# Mutating a minibinder against ribonuclease VapC

The target is ribonuclease VapC from Thermodesulfobacteriota: MNVLIDTSAWIDFFRNTDGAAGDLVADLIRLDRAYLTGPVMAELLHGVRSKREATQLHSVFATIPVLEISQKDWIATGNTLHTLRKKGLTIPLTDVLIASVAIANNMPILTLDKHFRHLSAECIQIP

The starting binder has 68 residues: MTADERTVEILDEIITILEDIVEELEEIIAEEGGGAKGAQKLLAEVTTVLFAIALSQMLLAPQVKRNQ

Here is the predicted structure of the unmutated complex.
């Protein structure tokens, strides 16, 4: 099963020595089941803390496939944000976009971010 | 120290060396521009090796990082 990995799970992989989400990230990489999106890449680079971490990020970017974001994905994101606002929910555009891409590709998301509870994408259960 | 822990430490040393080489090549390219064709080719080759080694270390390292 191919899995779209969100920023929070990637951070757990890089930074948390005892992280259950990070363990799943490592397993998915070994199985060639891990996927990235552009917003996740941008968020990871924005938060980089050292030269070594930048090396690690770029090694992942060179190896892990990146899902393209289509015009349909942007339209779905806008429609979802509108619906969420009507429900009184404020969820970042980037999280909604990641969910839209996951749905379009029939992929569940691996994430530690609670915002995804309000989105229709399927999420991986973290033990 | 386990064999995996020793391997991660050796790879860390190798990664440091390769990072330094990349930085030196980038400086040469910045100073010479289009005349640095040898440095540009070598930079691409060293960078490919660096990223392969760094990914391998990260996949081997989870147990080592968790136990330190």
């Amino acid at each position: 099963m191919n899995v779209l990995i969100d920023t929070s799970a990637w951070i757990d992989f890089f930074r948390n020595t005892d992280g259950a989400a990070g363990d799943l990230v490592a397993d998915l990489i070994r199985l060639d089941r891990a996927y990235l999106t552009g917003p996740v890449m941008a968020e990871l680079l924005h938060g980089v803390r050292s030269k070594r971490e930048a090396t690690q990020l770029h090694s992942v970017f060179a190896t892990i496939p990146v899902l393209e974001i289509s015009q349909k994905d942007w339209i779905a994101t806008g429609n979802t944000l509108h619906t969420l606002r009507k429900k009184g929910l404020t969820i970042p555009l980037t999280d909604v976009l990641i969910a839209s891409v996951a749905i379009a590709n029939n992929m569940p998301i691996l994430t530690l971010d609670k915002h995804f509870r309000h989105l229709s994408a399927e999420c991986i259960q973290i033990p | 120290m386990t064999a995996d822990e020793r391997t991660v430490e050796i790879l860390d040393e190798i990664i440091t060396i390769l990072e330094d080489i990349v930085e030196e090549l980038e400086e040469i390219i910045a100073e010479e521009g289009g005349g640095a064709k040898g440095a540009q080719k070598l930079l691409a080759e060293v960078t490919t090796v660096l990223f392969a080694i760094a990914l391998s270390q990260m996949l081997l390292a989870p147990q080592v990082k968790r136990n330190q």

The site is mostly helical. Binder helix 1 sets acidic side chains against target Lys51 and Arg52, while helix 2 covers a hydrophobic patch around target Phe13, Phe14, Ala26 and Ile29 and reaches target Asp23. All structures and binding changes here are computational predictions, not observations. Each trial mutates the parent, meaning the best binder so far, and mutations carry forward only when a variant replaces it.

1. E23V+M58Y+L59E changes Glu23, which pairs with target Lys51, and Met58 and Leu59, which cover the hydrophobic patch. Does the binder attach better? No, it is predicted to attach far less well, and no reliable binding position emerges. A lost salt bridge, a bulky ring and a charge on a nonpolar surface could all contribute.

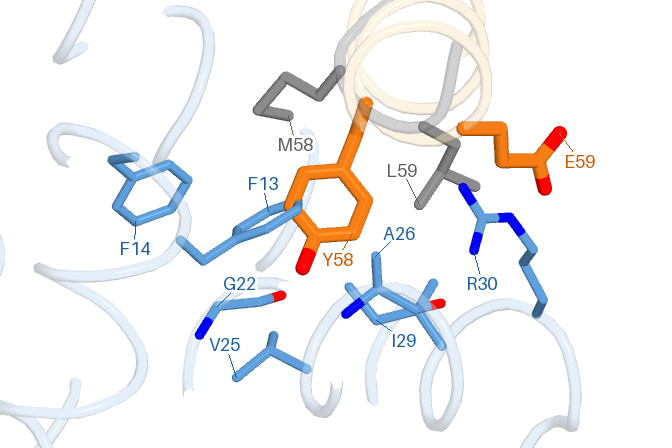
M58Y and L59E are overlaid on the parent's pose near target Phe13, Phe14 and Ile29, with old side chains gray, new ones orange and target residues blue. Dashes in these pictures mark polar contacts in a single prediction; the description keeps to bonds found in a majority of the models.

2. E19G+L50Y+L55S replaces Glu19, which engages target Lys51, Arg52 and Thr55, and the leucines resting on target Thr55 and Thr63. Does the binder become less sticky? Yes, much less, by prediction. Its placement is uncertain. Glycine and serine probably give up contact, and glycine may also loosen the helix.

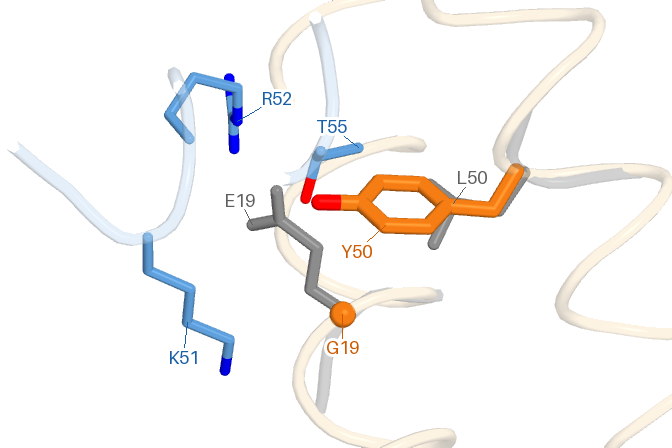
E19G and L50Y are overlaid near target Lys51, Arg52 and Thr55.

3. Binder Phe51 lies against target His58 and Ser59, and Arg66 forms a salt bridge with target Asp23. Does binding survive F51M+R66K intact? Yes, predicted binding is about the same, and the parent stays. Met51 keeps the ring's partners and adds target Ala62, while Lys66 only grazes target Asp23. Neither the ring nor that bridge seems essential here.

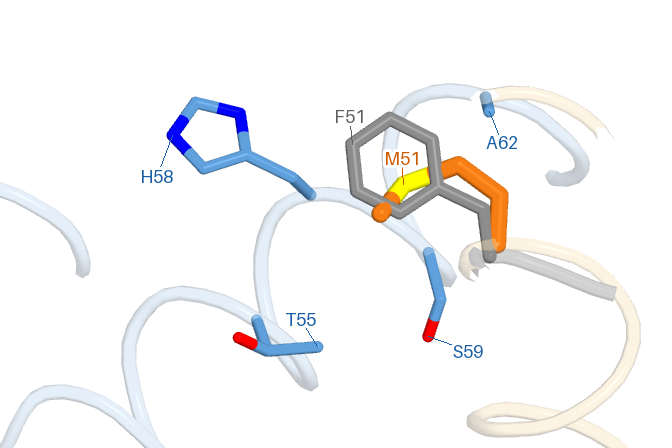
F51M is shown beside target His58, Ser59 and Ala62.

4. I15R+E19R+E23T alters Ile15, which leans on target Arg52, and the glutamates paired with target Arg52 and Lys51. What is the expected effect? Binding is expected to diminish sharply. No dependable complex forms in the model, plausibly because arginines now face an already positive patch.

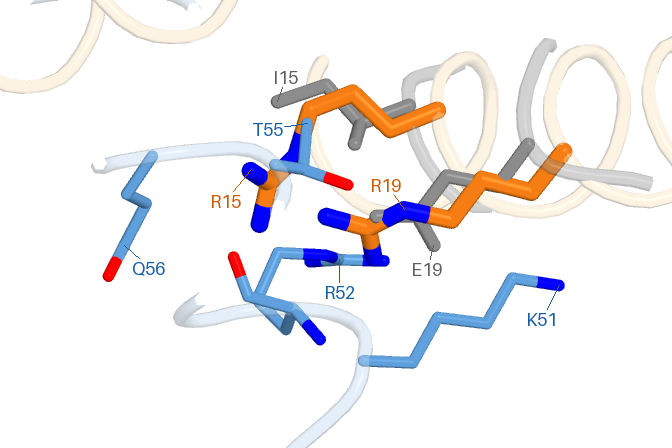
E19R and I15R are overlaid near target Lys51, Arg52 and Thr55.

5. Binder Leu11 has no lasting target contact, whereas Phe51 meets target His58 and Ser59. How does L11K+F51N stack up against the parent? Roughly level in predicted binding, so it is not kept. Lys11 also stays clear of the target, and Asn51 rests on target Ser59 and Ala62. Position 51 apparently accepts a small polar side chain.

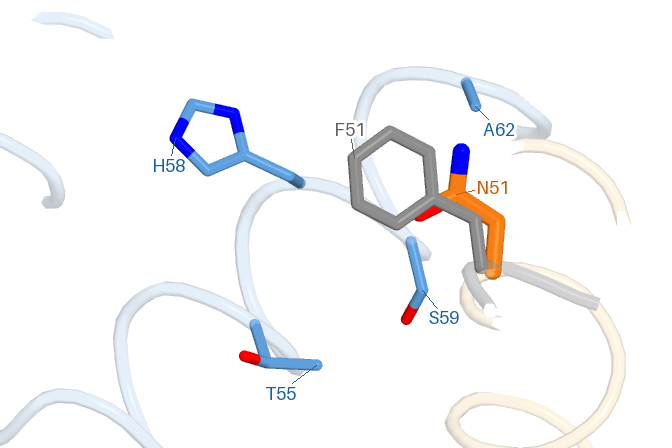
F51N is shown beside target His58, Ser59 and Ala62.

6. D12Q+K65Y+R66Y replaces Asp12 and Arg66, paired with target Arg52 and Asp23 respectively, and Lys65, which touches target Thr17. Is attachment better than before? No, modelled attachment is far poorer, with no trustworthy arrangement to inspect. Losing charge pairs on both helices is a possible cause.

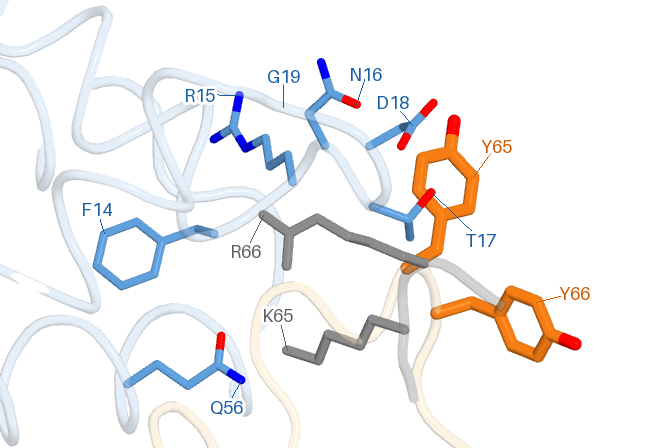
R66Y and K65Y are overlaid near target Asn16, Thr17 and Asp18.

7. D12Q+F51I changes the aspartate bridging to target Arg52 and the ring against target His58 and Ser59. Is the binder less sticky? Yes, it is predicted to be much less so. Gln12 hardly reaches target Arg52. Ile51 contacts target Ser59 and Ala62, and new backbone hydrogen bonds link it to target Ser59 and link Glu19 to target Lys51. Since position 51 tolerates other changes, the lost salt bridge is the likelier cause, though isoleucine is not tested alone.

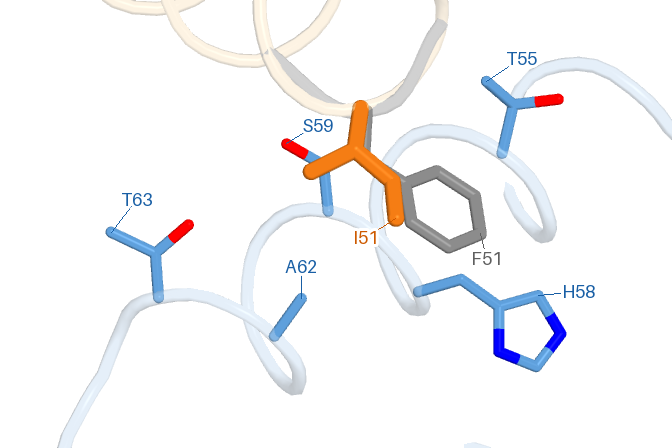
F51I is shown beside target His58, Ser59 and Ala62.

8. Binder Met58 nestles against target Phe13, Phe14 and Gln56, and Lys65 against target Thr17. Does binding survive M58H+K65Q intact? No, computed binding weakens greatly, and the binder cannot be placed reliably. Polar, rigid histidine may suit the aromatic patch less than flexible methionine does, although K65Q could contribute.

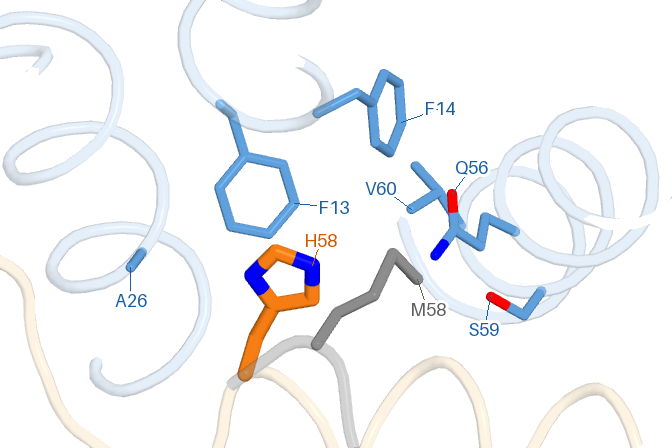
M58H is overlaid near target Phe13, Phe14 and Gln56.

9. I15A+E19R+E23L changes the isoleucine against target Arg52 and the glutamates bridging to target Arg52 and Lys51. What should happen to binding? A large decline is expected. The new contacts are unresolved, but trimming the packing, reversing one charge and removing another would plausibly spoil the match to this basic patch.

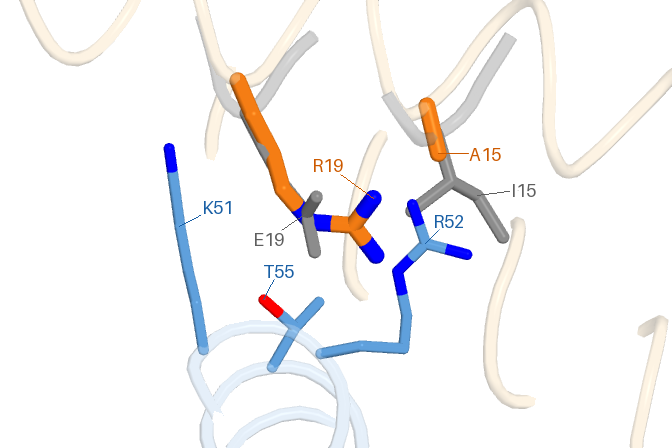
E19R and I15A are overlaid near target Lys51, Arg52 and Thr55.

10. Binder Asp12 and Asp20 pair with target Arg52 and Lys51 respectively, and Leu50 touches target Thr55. How does D12E+D20A+L50A compare with the parent? It falls far behind in predicted binding, without a convincing docked position. Glu12 keeps its charge, so suspicion leans toward the alanines, which offer no salt bridge and little packing.

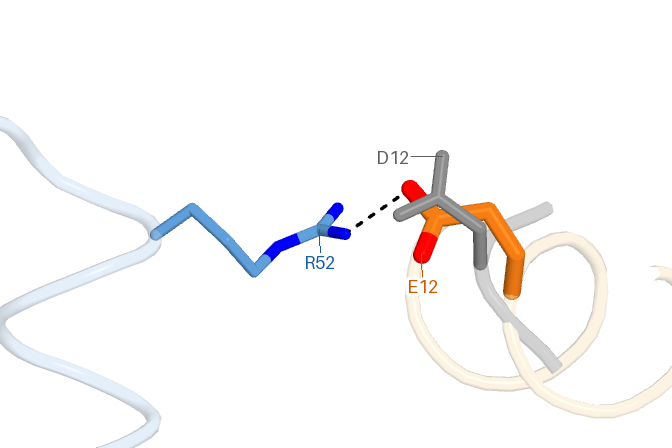
D12E is shown beside target Arg52.

11. D12A+I15V shortens Asp12, which pairs with target Arg52, and Ile15, which lies along the same arginine. Does the binder attach better? No, it is predicted to attach less well. Val15 still packs there while Ala12 scarcely touches it, suggesting that the missing charge is the main cost.

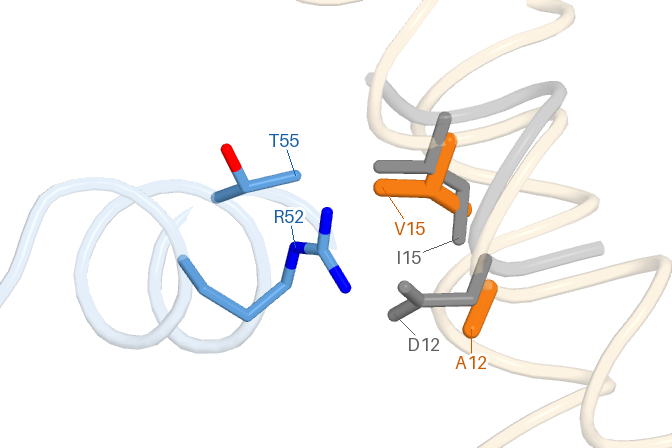
I15V and D12A are shown with target Arg52 and Thr55.

12. E19Y+R66N replaces Glu19, bonded to target Arg52 and Thr55, and Arg66, paired with target Asp23. Does stickiness fall? Yes, steeply in the prediction, which gives no clear binding geometry. Tyrosine can hydrogen-bond but lacks glutamate's charge, probably a greater loss than the Arg66 bridge, given trial 3.

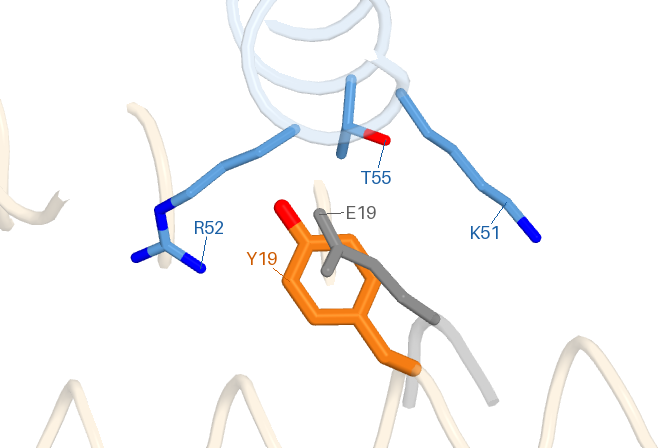
E19Y is shown beside target Lys51, Arg52 and Thr55.

13. E19Y+M58L+R66Q alters those same partners of target Arg52 and Asp23, plus Met58 on target Phe13 and Phe14. Does binding come through intact? No, it is predicted to weaken severely. No reliable contacts emerge, and with the salt bridges also removed, leucine's fit at position 58 cannot be judged.

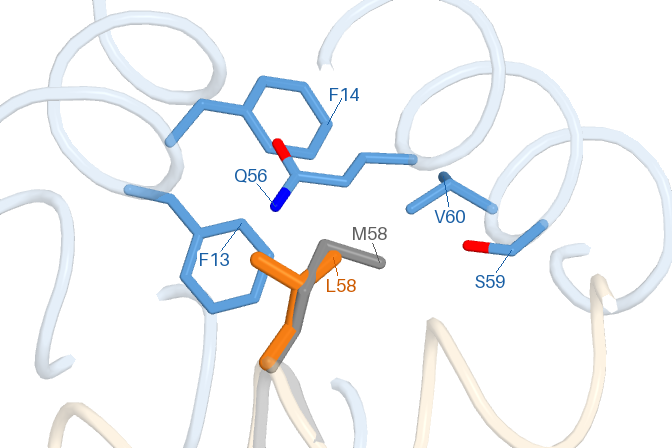
M58L is shown beside target Phe13, Phe14 and Gln56.

14. Binder Glu19 and Asp20 bridge to target Arg52 and Lys51, while Ala54 skims target Thr55 and Ser59. What effect is expected from E19Q+D20E+A54S? Binding is expected to drop greatly. Gln19 keeps the hydrogen bond to target Thr55 but loses the salt bridge, and Glu20 has no stable partner. Ser54 makes only glancing contact, and Phe51 gains packing against target Thr55. Charge at 19, side-chain length at 20, or both seem to matter.

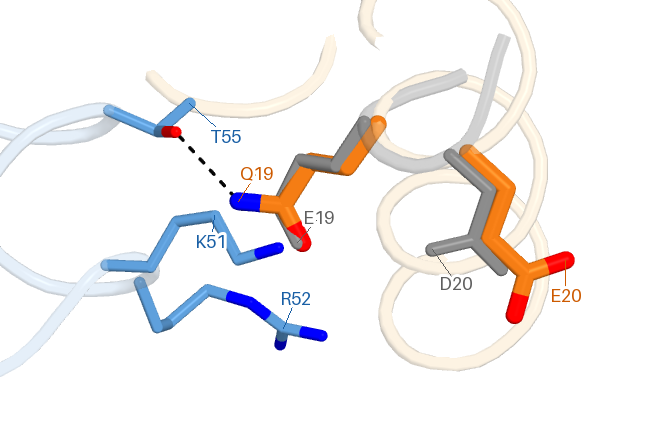
E19Q and D20E are shown with target Lys51, Arg52 and Thr55.

15. E19W+K65T changes the glutamate amid target Lys51, Arg52 and Thr55 and the lysine on target Thr17. Where does it stand against the parent? Far behind on computed binding, with its placement unresolved. A bulky, uncharged indole is probably a poor substitute for an acid among basic residues.

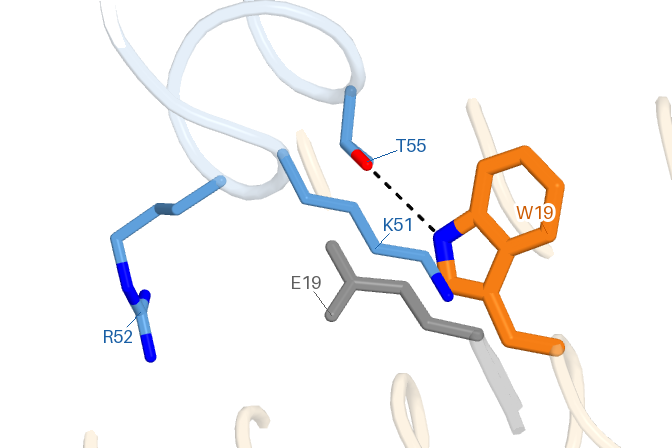
E19W is shown beside target Lys51, Arg52 and Thr55.

16. Binder Phe51 touches target His58 and Ser59, Ala61 has no regular partner, and Lys65 touches target Thr17. Does F51N+A61K+K65R attach better? Yes, it is predicted to, and it becomes the parent. Asn51 sits against target Ser59 and Ala62, Lys61 brushes target Gln56, and Arg65 holds no persistent contact. These contacts do not explain the gain. Trial 5 hints that F51N is not enough, but no mutation is isolated.

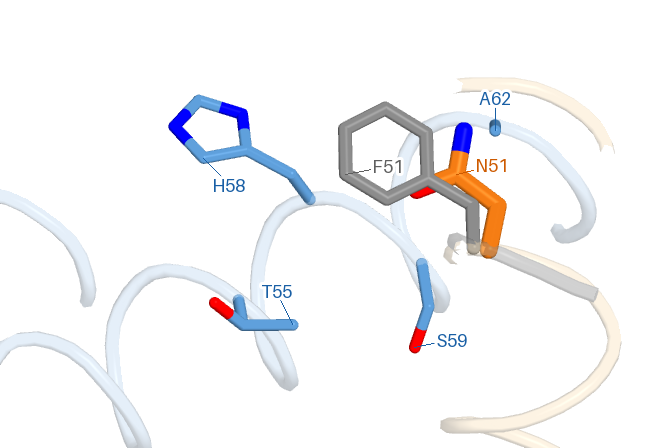
F51N is shown with target Thr55, His58, Ser59 and Ala62.

17. In this parent, Glu19 still bridges to target Arg52, Leu59 lies against target Phe13, Ala26, Ile29 and Arg30, and Arg66 lacks a steady partner. Is E19D+L59N+R66Q less sticky? Yes, far less in the model, which finds no dependable fit. Aspartate may be too short for the bridge, and asparagine too polar for the hydrophobic patch.

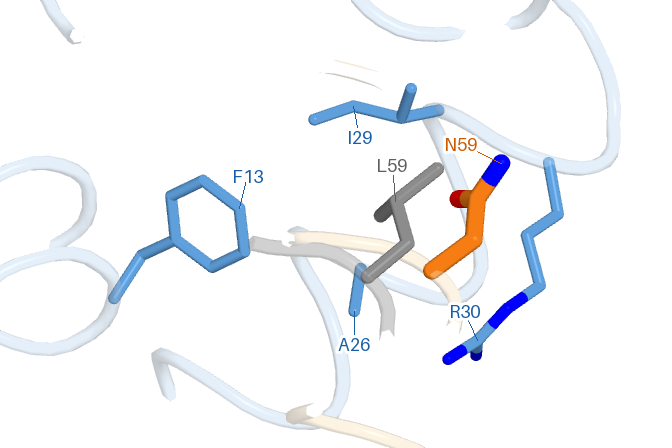
L59N is overlaid near target Phe13, Ala26, Ile29 and Arg30.

18. Binder Glu23 pairs with target Lys51, Leu50 rests on target Thr55, and Lys61 grazes target Gln56. Does binding withstand E23D+L50M+K61L? No, predicted binding weakens greatly. None of the new side chains holds a contact, and the binder shifts, separating its Asp12, Ile15 and Thr16 from target Arg52. New contacts with target Ile29, Gln56 and Ser59 apparently fail to compensate. The shorter acid may help release helix 1, though the cause is not isolated.

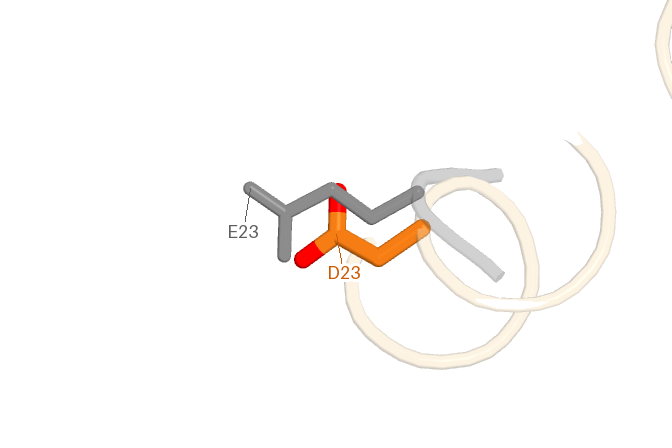
E23D is shown with the old binder laid onto the new pose and no target residue close enough to draw.

19. Binder Asp12 pairs with target Arg52, while Pro62 has no consistent target contact. What is the expected effect of D12E+P62R? It is expected to enhance binding, and both mutations are kept. Glu12 preserves the salt bridge. Arg62 hydrogen-bonds to the backbone of target Asp12, Phe13, Asn16, Thr17 and Gly19, packs against target Phe13, Thr17 and Gly22, and pairs with target Asp23. Binder Arg66 also regains its bridge to that aspartate, and Leu55 reaches target Ile29. Arginine's long, hydrogen-donating side chain suits backbone carbonyls beside an acid and plausibly explains the gain, although D12E may share in it.

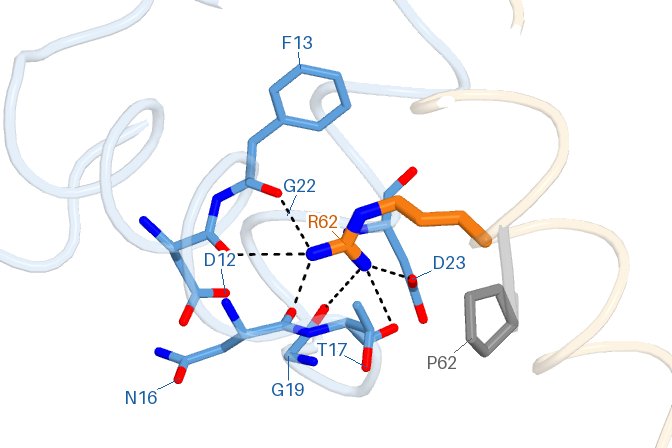
P62R is shown near target Phe13, Asn16, Thr17 and Asp23, with the old binder laid onto the new pose.

The best design carries D12E+F51N+A61K+P62R+K65R and is predicted to bind far better than the start: MTADERTVEILEEIITILEDIVEELEEIIAEEGGGAKGAQKLLAEVTTVLNAIALSQMLLKRQVRRNQ

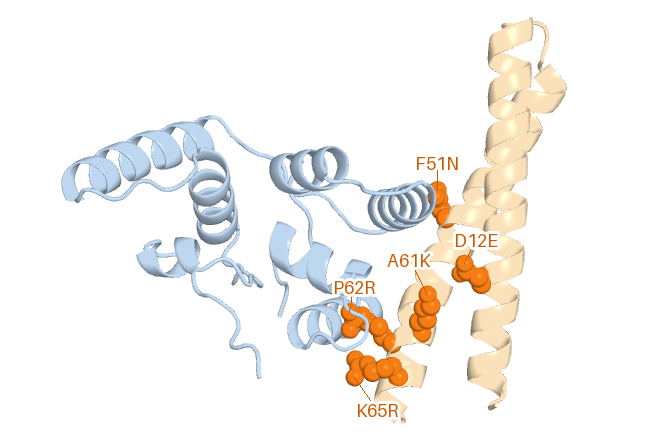
The final complex shows the target in pale blue and the binder in pale orange, with side chains that differ from the start as orange spheres.

The predictions favor an acidic face on binder helix 1. Glu12 and Glu19 pair with target Arg52, supported by Ile15 and Thr16, while Asp20 and Glu23 pair with target Lys51. On helix 2 they favor nonpolar Met58 and Leu59 over the patch around target Phe13, flanked by Leu50 and Leu55. Position 51 is more permissive, accommodating phenylalanine, methionine or asparagine.

They also favor arginines near the binder's C terminus. In the final complex, Arg62 and Arg65 hydrogen-bond to the backbone of the target loop around Thr17 and join Arg66 in pairing with target Asp23. Because every trial combines mutations, advice on single positions remains inference, but the predictions argue against neutralizing or reversing the helix 1 acids, changing side-chain length at 19, 20 or 23, and placing polar groups on the hydrophobic patch.